Target, the histidine-containing phosphotransfer protein of Hevea brasiliensis: MENDPLRQQIATVKQSLLDEGTVEPHFFHLEQLQSPEDPNFLERAIGLLYTDSMKVTNDMERLLENQPVDFAAIIRLVQQLRGMSASLGAQKVKERVLALLGNCEQGHVERSKASLQVLKLELGTLKARLDPYFQLVRQARPANGAGGGPP

Starting binder, an 84-residue minibinder: MKKYKKEITLKYKGVTYYFLEDEDGDILMALTDKELFEEKKELIENEIFYDKNGEILEFSNKALAKLIYKRLKELNEKEEKEKK

Structure prediction before any mutation:
Amino acid sequence: MENDPLRQQIATVKQSLLDEGTVEPHFFHLEQLQSPEDPNFLERAIGLLYTDSMKVTNDMERLLENQPVDFAAIIRLVQQLRGMSASLGAQKVKERVLALLGNCEQGHVERSKASLQVLKLELGTLKARLDPYFQLVRQARPANGAGGGPP
Amino acid sequence: MKKYKKEITLKYKGVTYYFLEDEDGDILMALTDKELFEEKKELIENEIFYDKNGEILEFSNKALAKLIYKRLKELNEKEEKEKK
């Protein structure tokens, strides 16, 4: 038990995510909301960010091609992602959202397009970093007689 | 147009969560950053955060906010029972 390489691997990945600034400590406070009856709470919560960000960033791309660009509409969408990333403690995504917000507020079309692409890349990076973490967590979960399914 | 009705604060293990509840009793948002919470609250009050139909912009964070709110209430109630 104390030499469990899987638990050590989880601890190492968790610390890496914090050290990189991928997530804030707050993200793991949300993990404390989980229960045996709902062991997928955090993964489900971050999944909402993934789902919304895909729709919202696609809408922003279309709006940025309009002439003239309706920055008020884009800013409302950016504010939505700002709220979600802050609620989850997704630090790097939040930083990219703030950069996009600043460019949109200044009406800089090409800078807004560029920062949107950086944001999309960061969202993909977040998922690529968190999916292995959740896979390790699921592997470490007691599988027998606990009444739990996969995460 | 829908407006927030009240603010709710829940705390768990040293973390404070700020929620807005709309007129229908639905949770609109959940944030731990008080400055951001006040800023977004002002956007709602000034109708900046509404679509062309007068609805608050769809925000899967309503689903996220409700999820967090439900879990924090459950955990706080569990802690109160354990103190008794």

The site was mostly helical. The binder's strands lay against target H26, H29, L30, L33 and S87, its first helix against target Q79, R82 and G83, and its second helix against a largely nonpolar surface including target L33, F41, M84 and L88. Every structure, and every variant's change in binding, was computed rather than measured. Each mutant was built on and compared with the baseline, the best design up to that point.

The E58I substitution was predicted to be neutral for binding. Binder loop residue 58 only grazed target Q80 as either glutamate or isoleucine, so its charge probably mattered little. The baseline was unchanged.

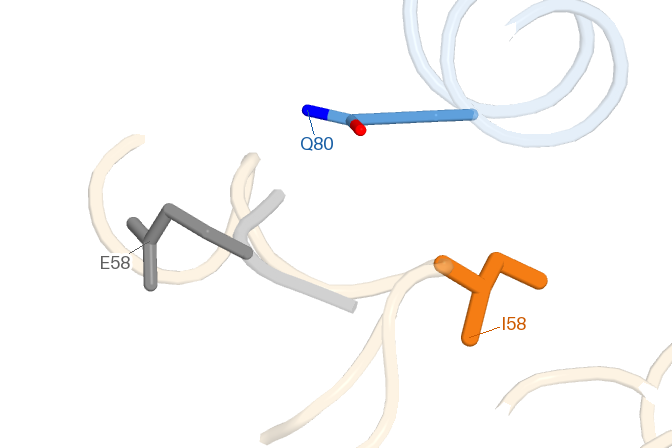
E58I near target Q80, with the old binder laid onto the new pose, the old side chain in gray, the new one in orange and target residues in blue. Throughout, dashed lines are the polar contacts of just the one model drawn; only those that persist from model to model count as bonds in the text.

For K40M, the predicted effect on binding was positive. In the binder's first helix, K40 had hydrogen-bonded to the backbone of target Q79 and rested against target G83. Methionine met both only lightly, while binder I48 gained contact with target R76. These contacts did not clearly explain the gain, although removing a positive charge from a target face bearing R76 and R82 may have helped. This mutant became the baseline.

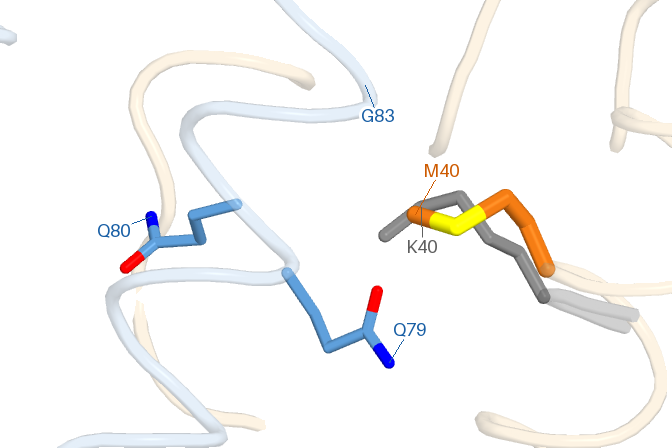
K40M beside target Q79, Q80 and G83.

With Y17F and I48L together, predicted affinity went down. On the binder's second strand, phenylalanine preserved the tyrosine's packing against target H26 and L30. In the loop, leucine at 48 lost the isoleucine's contact with target R76, and binder L67 separated from target R44. The decline could not be assigned to either substitution, and neither was kept.

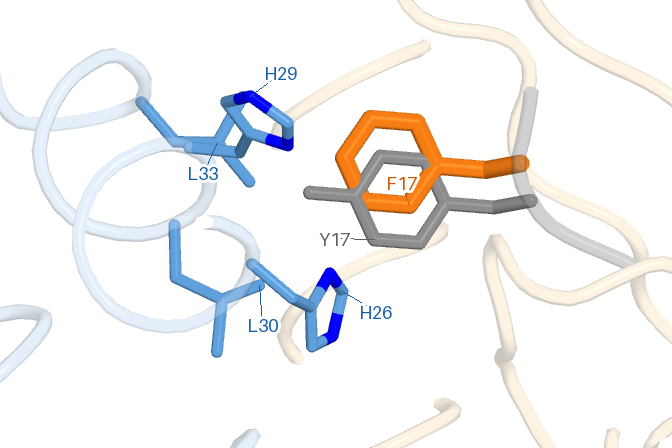
Y17F with target H26, H29, L30 and L33.

The E39R mutant was expected to bind less avidly than the baseline. E39, in the binder's first helix, had formed a salt bridge with target R82. Arginine put a like charge there instead, making repulsion a likely cause. Binder L67 also lost contact with target R44. The glutamate was retained.

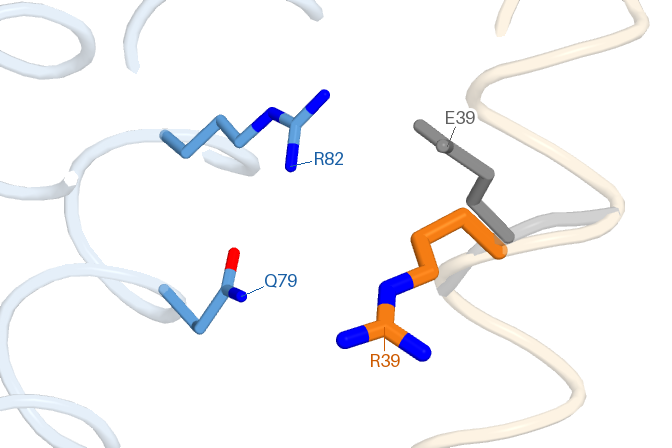
E39R beside target Q79 and R82.

The binder with T32P and E58Q was predicted to outbind the baseline by a large margin. T32, in the loop after the third strand, had touched target H26, whereas proline lay against both H26 and S87. Glutamine at 58 still only brushed target Q80. Binder Y17 gained hydrogen bonds to target H26 and the S87 backbone, and binder V15 reached target L33, although binder L36, I48 and I68 lost packing contacts.

Proline restricts the backbone and may have seated the neighboring strands more favorably, but neither substitution was tested alone. Both entered the baseline.

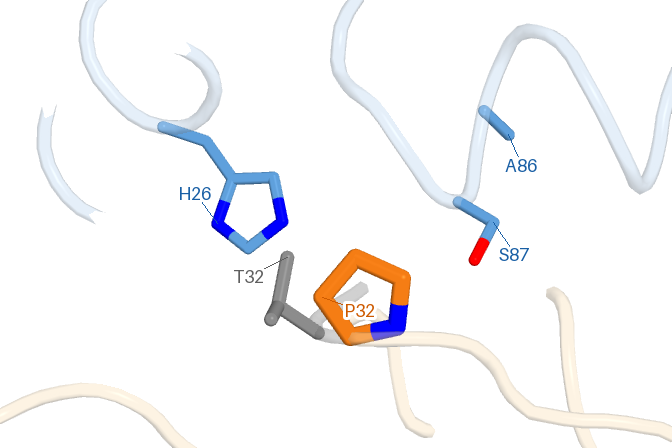
T32P with target H26, A86 and S87.

Carrying L57Y, the binder was predicted to bind much like the baseline. The loop leucine had rested against target R76, while the larger tyrosine made only a glancing contact with target Q80. The R76 contact thus appeared dispensable here. Leucine was retained.

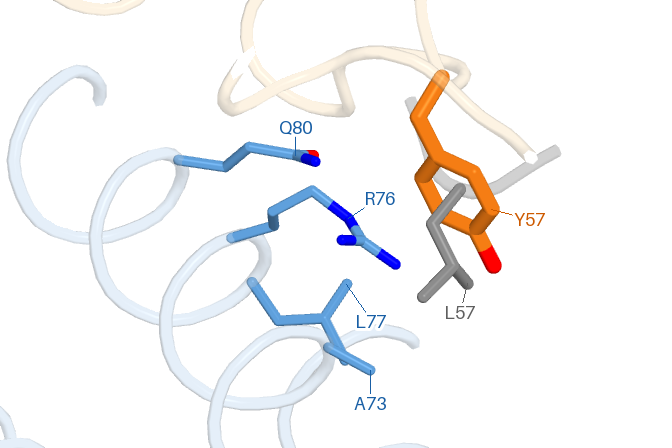
L57Y near target A73, R76, L77 and Q80.

The I48P and A65S substitutions together were neutral for predicted binding. Proline removed the binder loop's by now marginal contact between I48 and target R76. Position 65, in the second helix, had no persistent target contact as alanine or serine. Little at the interface was altered, and the baseline stood.

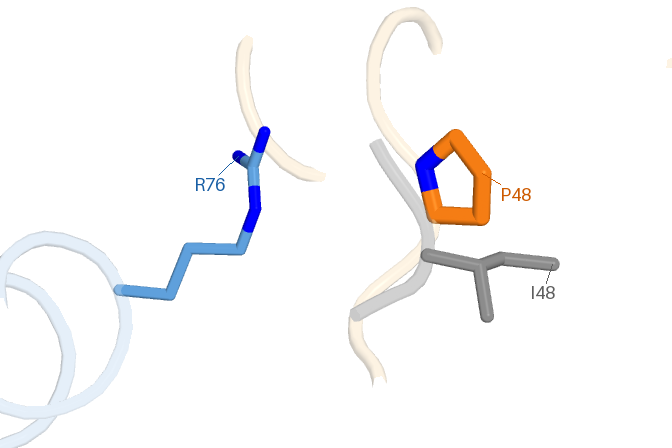
I48P near target R76.

For I56Y with K66N, binding was likewise expected to stay about the same. Neither binder loop position 56 nor second-helix position 66 engaged the target consistently before or after, which probably explained their tolerance of a new ring and a lost charge. Neither was carried forward.

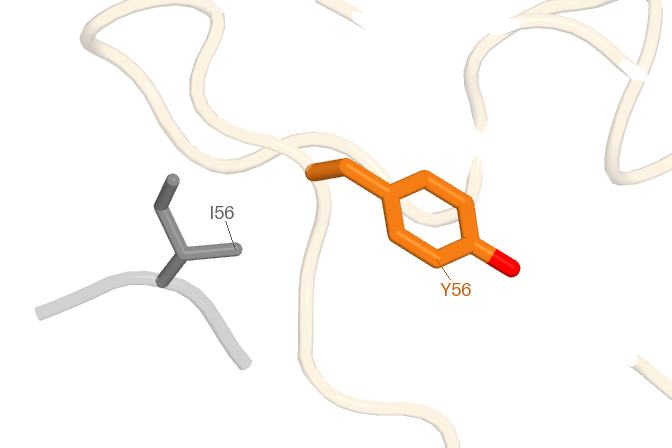
I56Y, with the old binder laid onto the new pose and no target residue close enough to be drawn.

With L36F and F49L, predicted affinity fell. In the binder's first helix, L36 had skimmed target R82 and A86, and phenylalanine pressed against both and G83. Loop residue 49 moved from target R76 to Q79, and binder Y50 gained a backbone hydrogen bond to R76. However, binder L31 lost contact with target A86, and binder S60 lost its backbone hydrogen bond to target Q80. The ring at 36 may have crowded its neighbors, but its effect was not isolated. The pair was dropped.

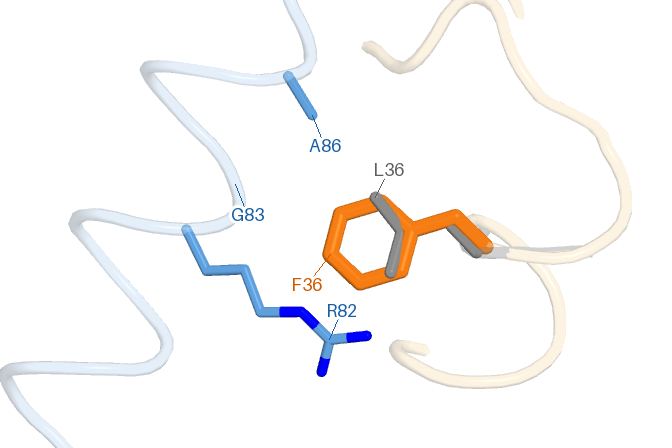
L36F with target R82, G83 and A86.

The K11E and K66N mutant was expected to bind about as avidly as the baseline. Neither position, in the binder's first strand and second helix respectively, made a lasting target contact with either side chain. Binder N61 gained packing and a hydrogen bond with target D52, while binder S60 lost its bond to target Q80. The baseline stayed in place.

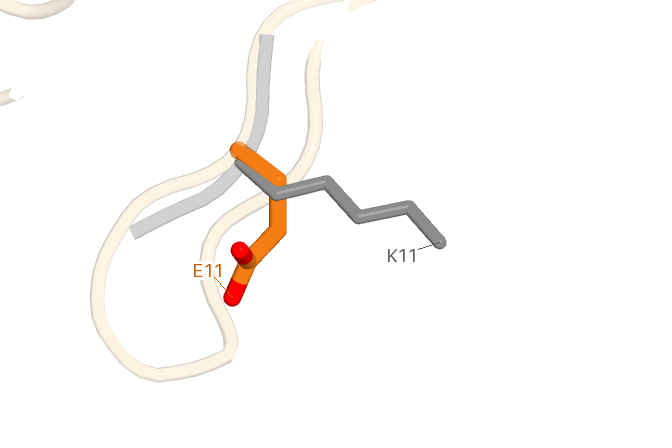
K11E, with no target residue close enough to be drawn.

The binder with P32D and L75F was predicted to underperform the baseline by a wide margin. Aspartate touched and hydrogen-bonded to target H26 but gave up the proline's contact with target S87. In the second helix, phenylalanine at 75 lost the leucine's packing against target L33. Binder V15 also separated from target H29 and L33, and binder Y17 from target L30.

New contacts elsewhere, including a hydrogen bond from binder K13 to target Q32, did not compensate. The loss of nonpolar packing around target L30 and L33 was a plausible cause, with either substitution possibly responsible. Both were discarded.

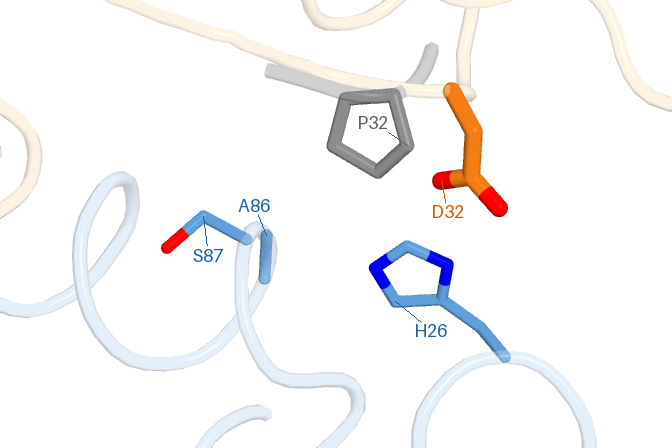
P32D with target H26, A86 and S87.

Carrying A30L, the binder was predicted to bind worse than the baseline. This third-strand position kept its backbone hydrogen bond to target S87, but binder Y17 lost its bonds to target H26 and S87, and binder V15 left target L33. Binder L36 and M40 gained contact with target R82. The larger side chain probably disturbed the close fit of the strands, and alanine was retained.

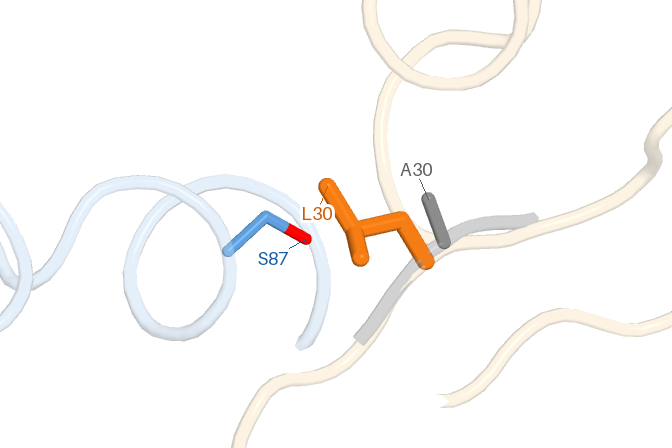
A30L beside target S87.

The I56Y substitution alone was neutral for predicted binding. As when it accompanied K66N, neither the old nor the new loop side chain held any steady contact with the target. The baseline was unchanged.

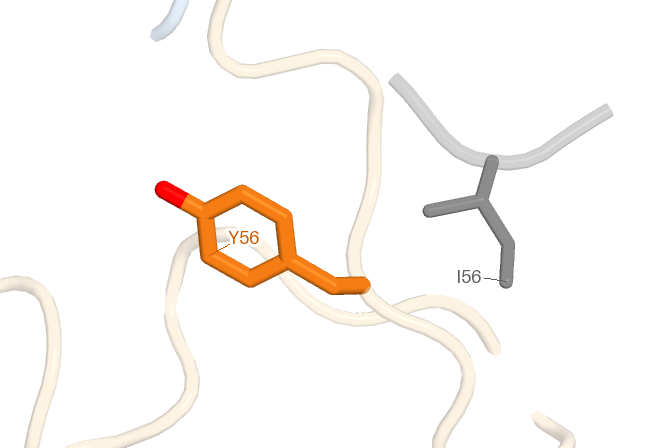
I56Y, with the old binder laid onto the new pose and no target residue near enough to be shown.

For L36D with N61T, little change in binding was expected. Aspartate in the binder's first helix exchanged the leucine's faint contacts with target R82 and A86 for a salt bridge to target K94. Threonine in the loop lay against target M84, as asparagine had. Exposed salt bridges compete with water, which may explain why the new one brought no evident gain. Neither substitution was adopted.

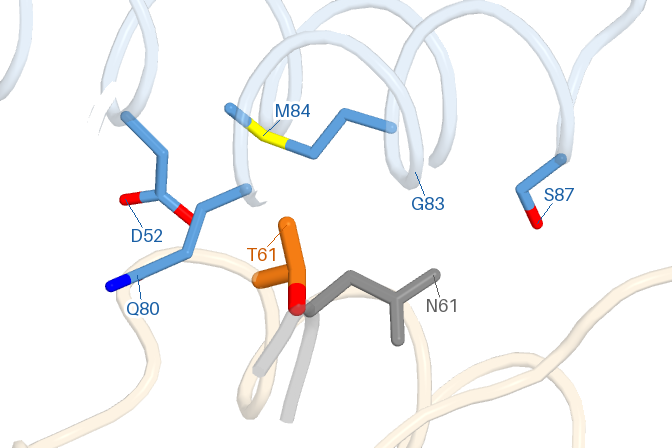
N61T with target D52, Q80, G83, M84 and S87.

With E39I and F49E, predicted affinity was essentially flat. Isoleucine abolished the salt bridge from binder position 39 to target R82, while glutamate at 49 replaced aromatic packing against target R76 with a salt bridge. One ion pair may have offset the other, or losing the R82 bridge may simply have cost less than the like charge introduced by E39R. The baseline stood.

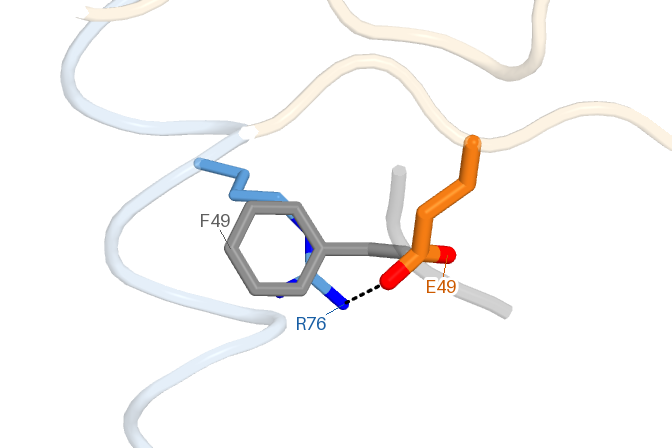
F49E beside target R76, with the old binder laid onto the new pose.

The K11E mutant was expected to bind about as well as the baseline. This first-strand position remained without a steady target contact after the charge reversal. Binder L31 lost contact with target A86 and binder S60 its bond to target Q80, so those losses alone probably did not explain the decline with L36F and F49L. Lysine was retained.

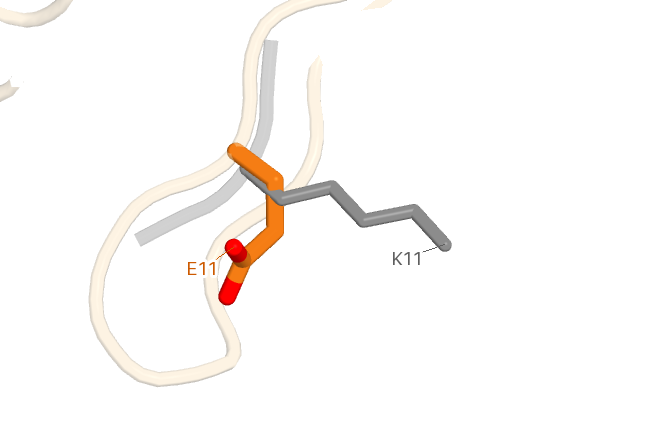
K11E, with no target residue near enough to be shown.

The binder with F49D and L64M was predicted to roughly match the baseline. Aspartate lost the phenylalanine's contact with target R76 and, being shorter than glutamate, perhaps could not reach it for a salt bridge. In the second helix, L64 had nestled against target A45, L48 and L88. Flexible methionine kept the latter two and added target L49 and M84, preserving a nonpolar fit. Binder S60 again lost its bond to target Q80. The pair was not kept.

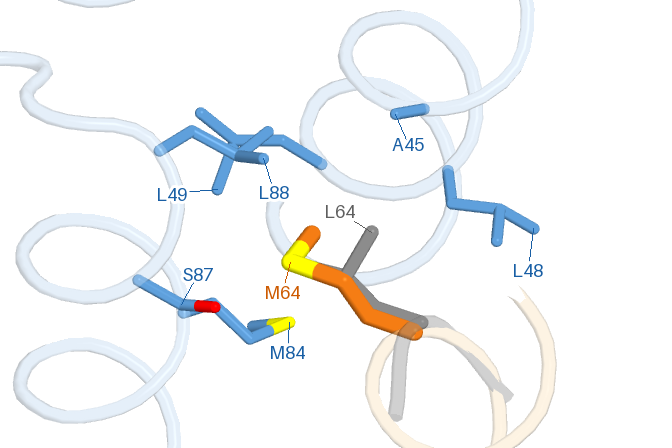
L64M with target A45, L48, L49, M84, S87 and L88.

Carrying A30I and L67K, the binder was predicted to bind worse than the baseline. Isoleucine lost the backbone hydrogen bond from binder position 30 to target S87. In the second helix, L67 had covered target F41, R44, A45 and L48, whereas lysine kept only F41 and added a salt bridge to target D38. The pose shifted, and binder Y17 moved from target L30 to L33, losing its bond to target H26. Added bulk at 30 was a plausible cause, as with A30L, but reduced packing at 67 could also have contributed. Both were dropped.

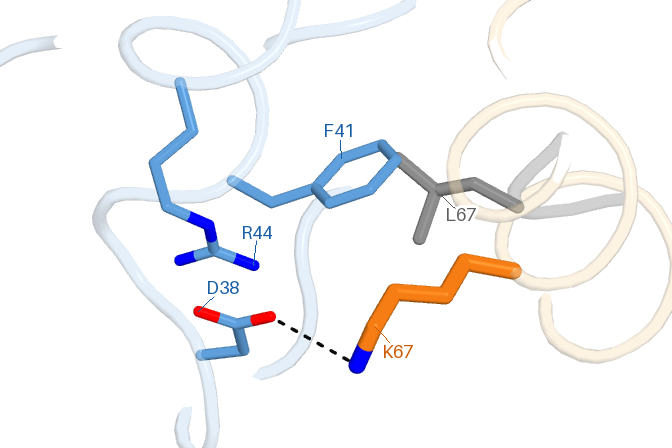
L67K with target D38, F41 and R44, with the old binder laid onto the new pose.

The I48P substitution alone was neutral for predicted binding. The binder loop lost its slight contact with target R76, while neighboring binder E47 formed a salt bridge with that arginine. As with the earlier proline mutant, position 48 appeared to contribute little on this baseline, which was retained.

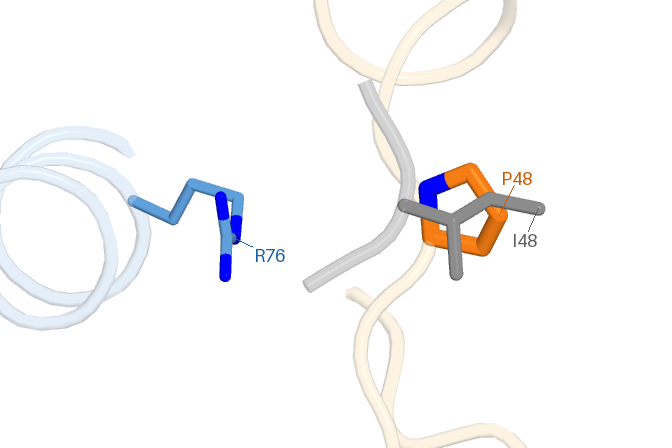
I48P beside target R76.

The best design overall combined K40M, T32P and E58Q. It had a confidently modelled interface and was predicted to bind far better than the starting binder.

Final binder: MKKYKKEITLKYKGVTYYFLEDEDGDILMALPDKELFEEMKELIENEIFYDKNGEILQFSNKALAKLIYKRLKELNEKEEKEKK

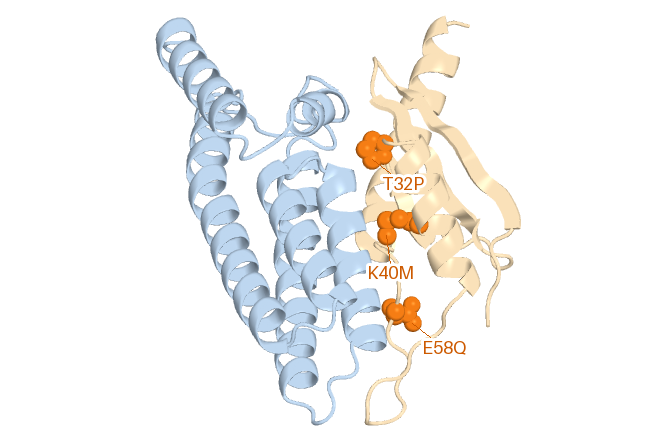
The whole final complex, with the target in pale blue, the binder in pale orange and side chains that differ from the start as orange spheres.

The predictions favored a close fit around target H26 and S87, made by a small alanine at binder position 30, a hydrogen-bonding tyrosine at 17 and a proline at 32, whose benefit was seen only together with E58Q. Nonpolar packing carried much of the remaining interface, with binder Y12, V15, L72 and L75 around target L33, and binder L64 and L67 against the surface formed by target F41, A45, L48 and L88. Binder R71 and K78 formed salt bridges with target D38 and E37 respectively, but were never varied. Near target Q79 and R82, the predictions favored methionine over lysine at binder position 40, and an acidic or uncharged residue at 39.

They argued against bulk at binder position 30 and positive charge facing target R82 and, less certainly because the substitutions were paired, against aspartate at 32, lysine at 67 and phenylalanine at 17, 36 or 75. Changes at binder positions 11, 56, 57, 65 and 66, and new salt bridges to target R76 or K94, brought no predicted gain.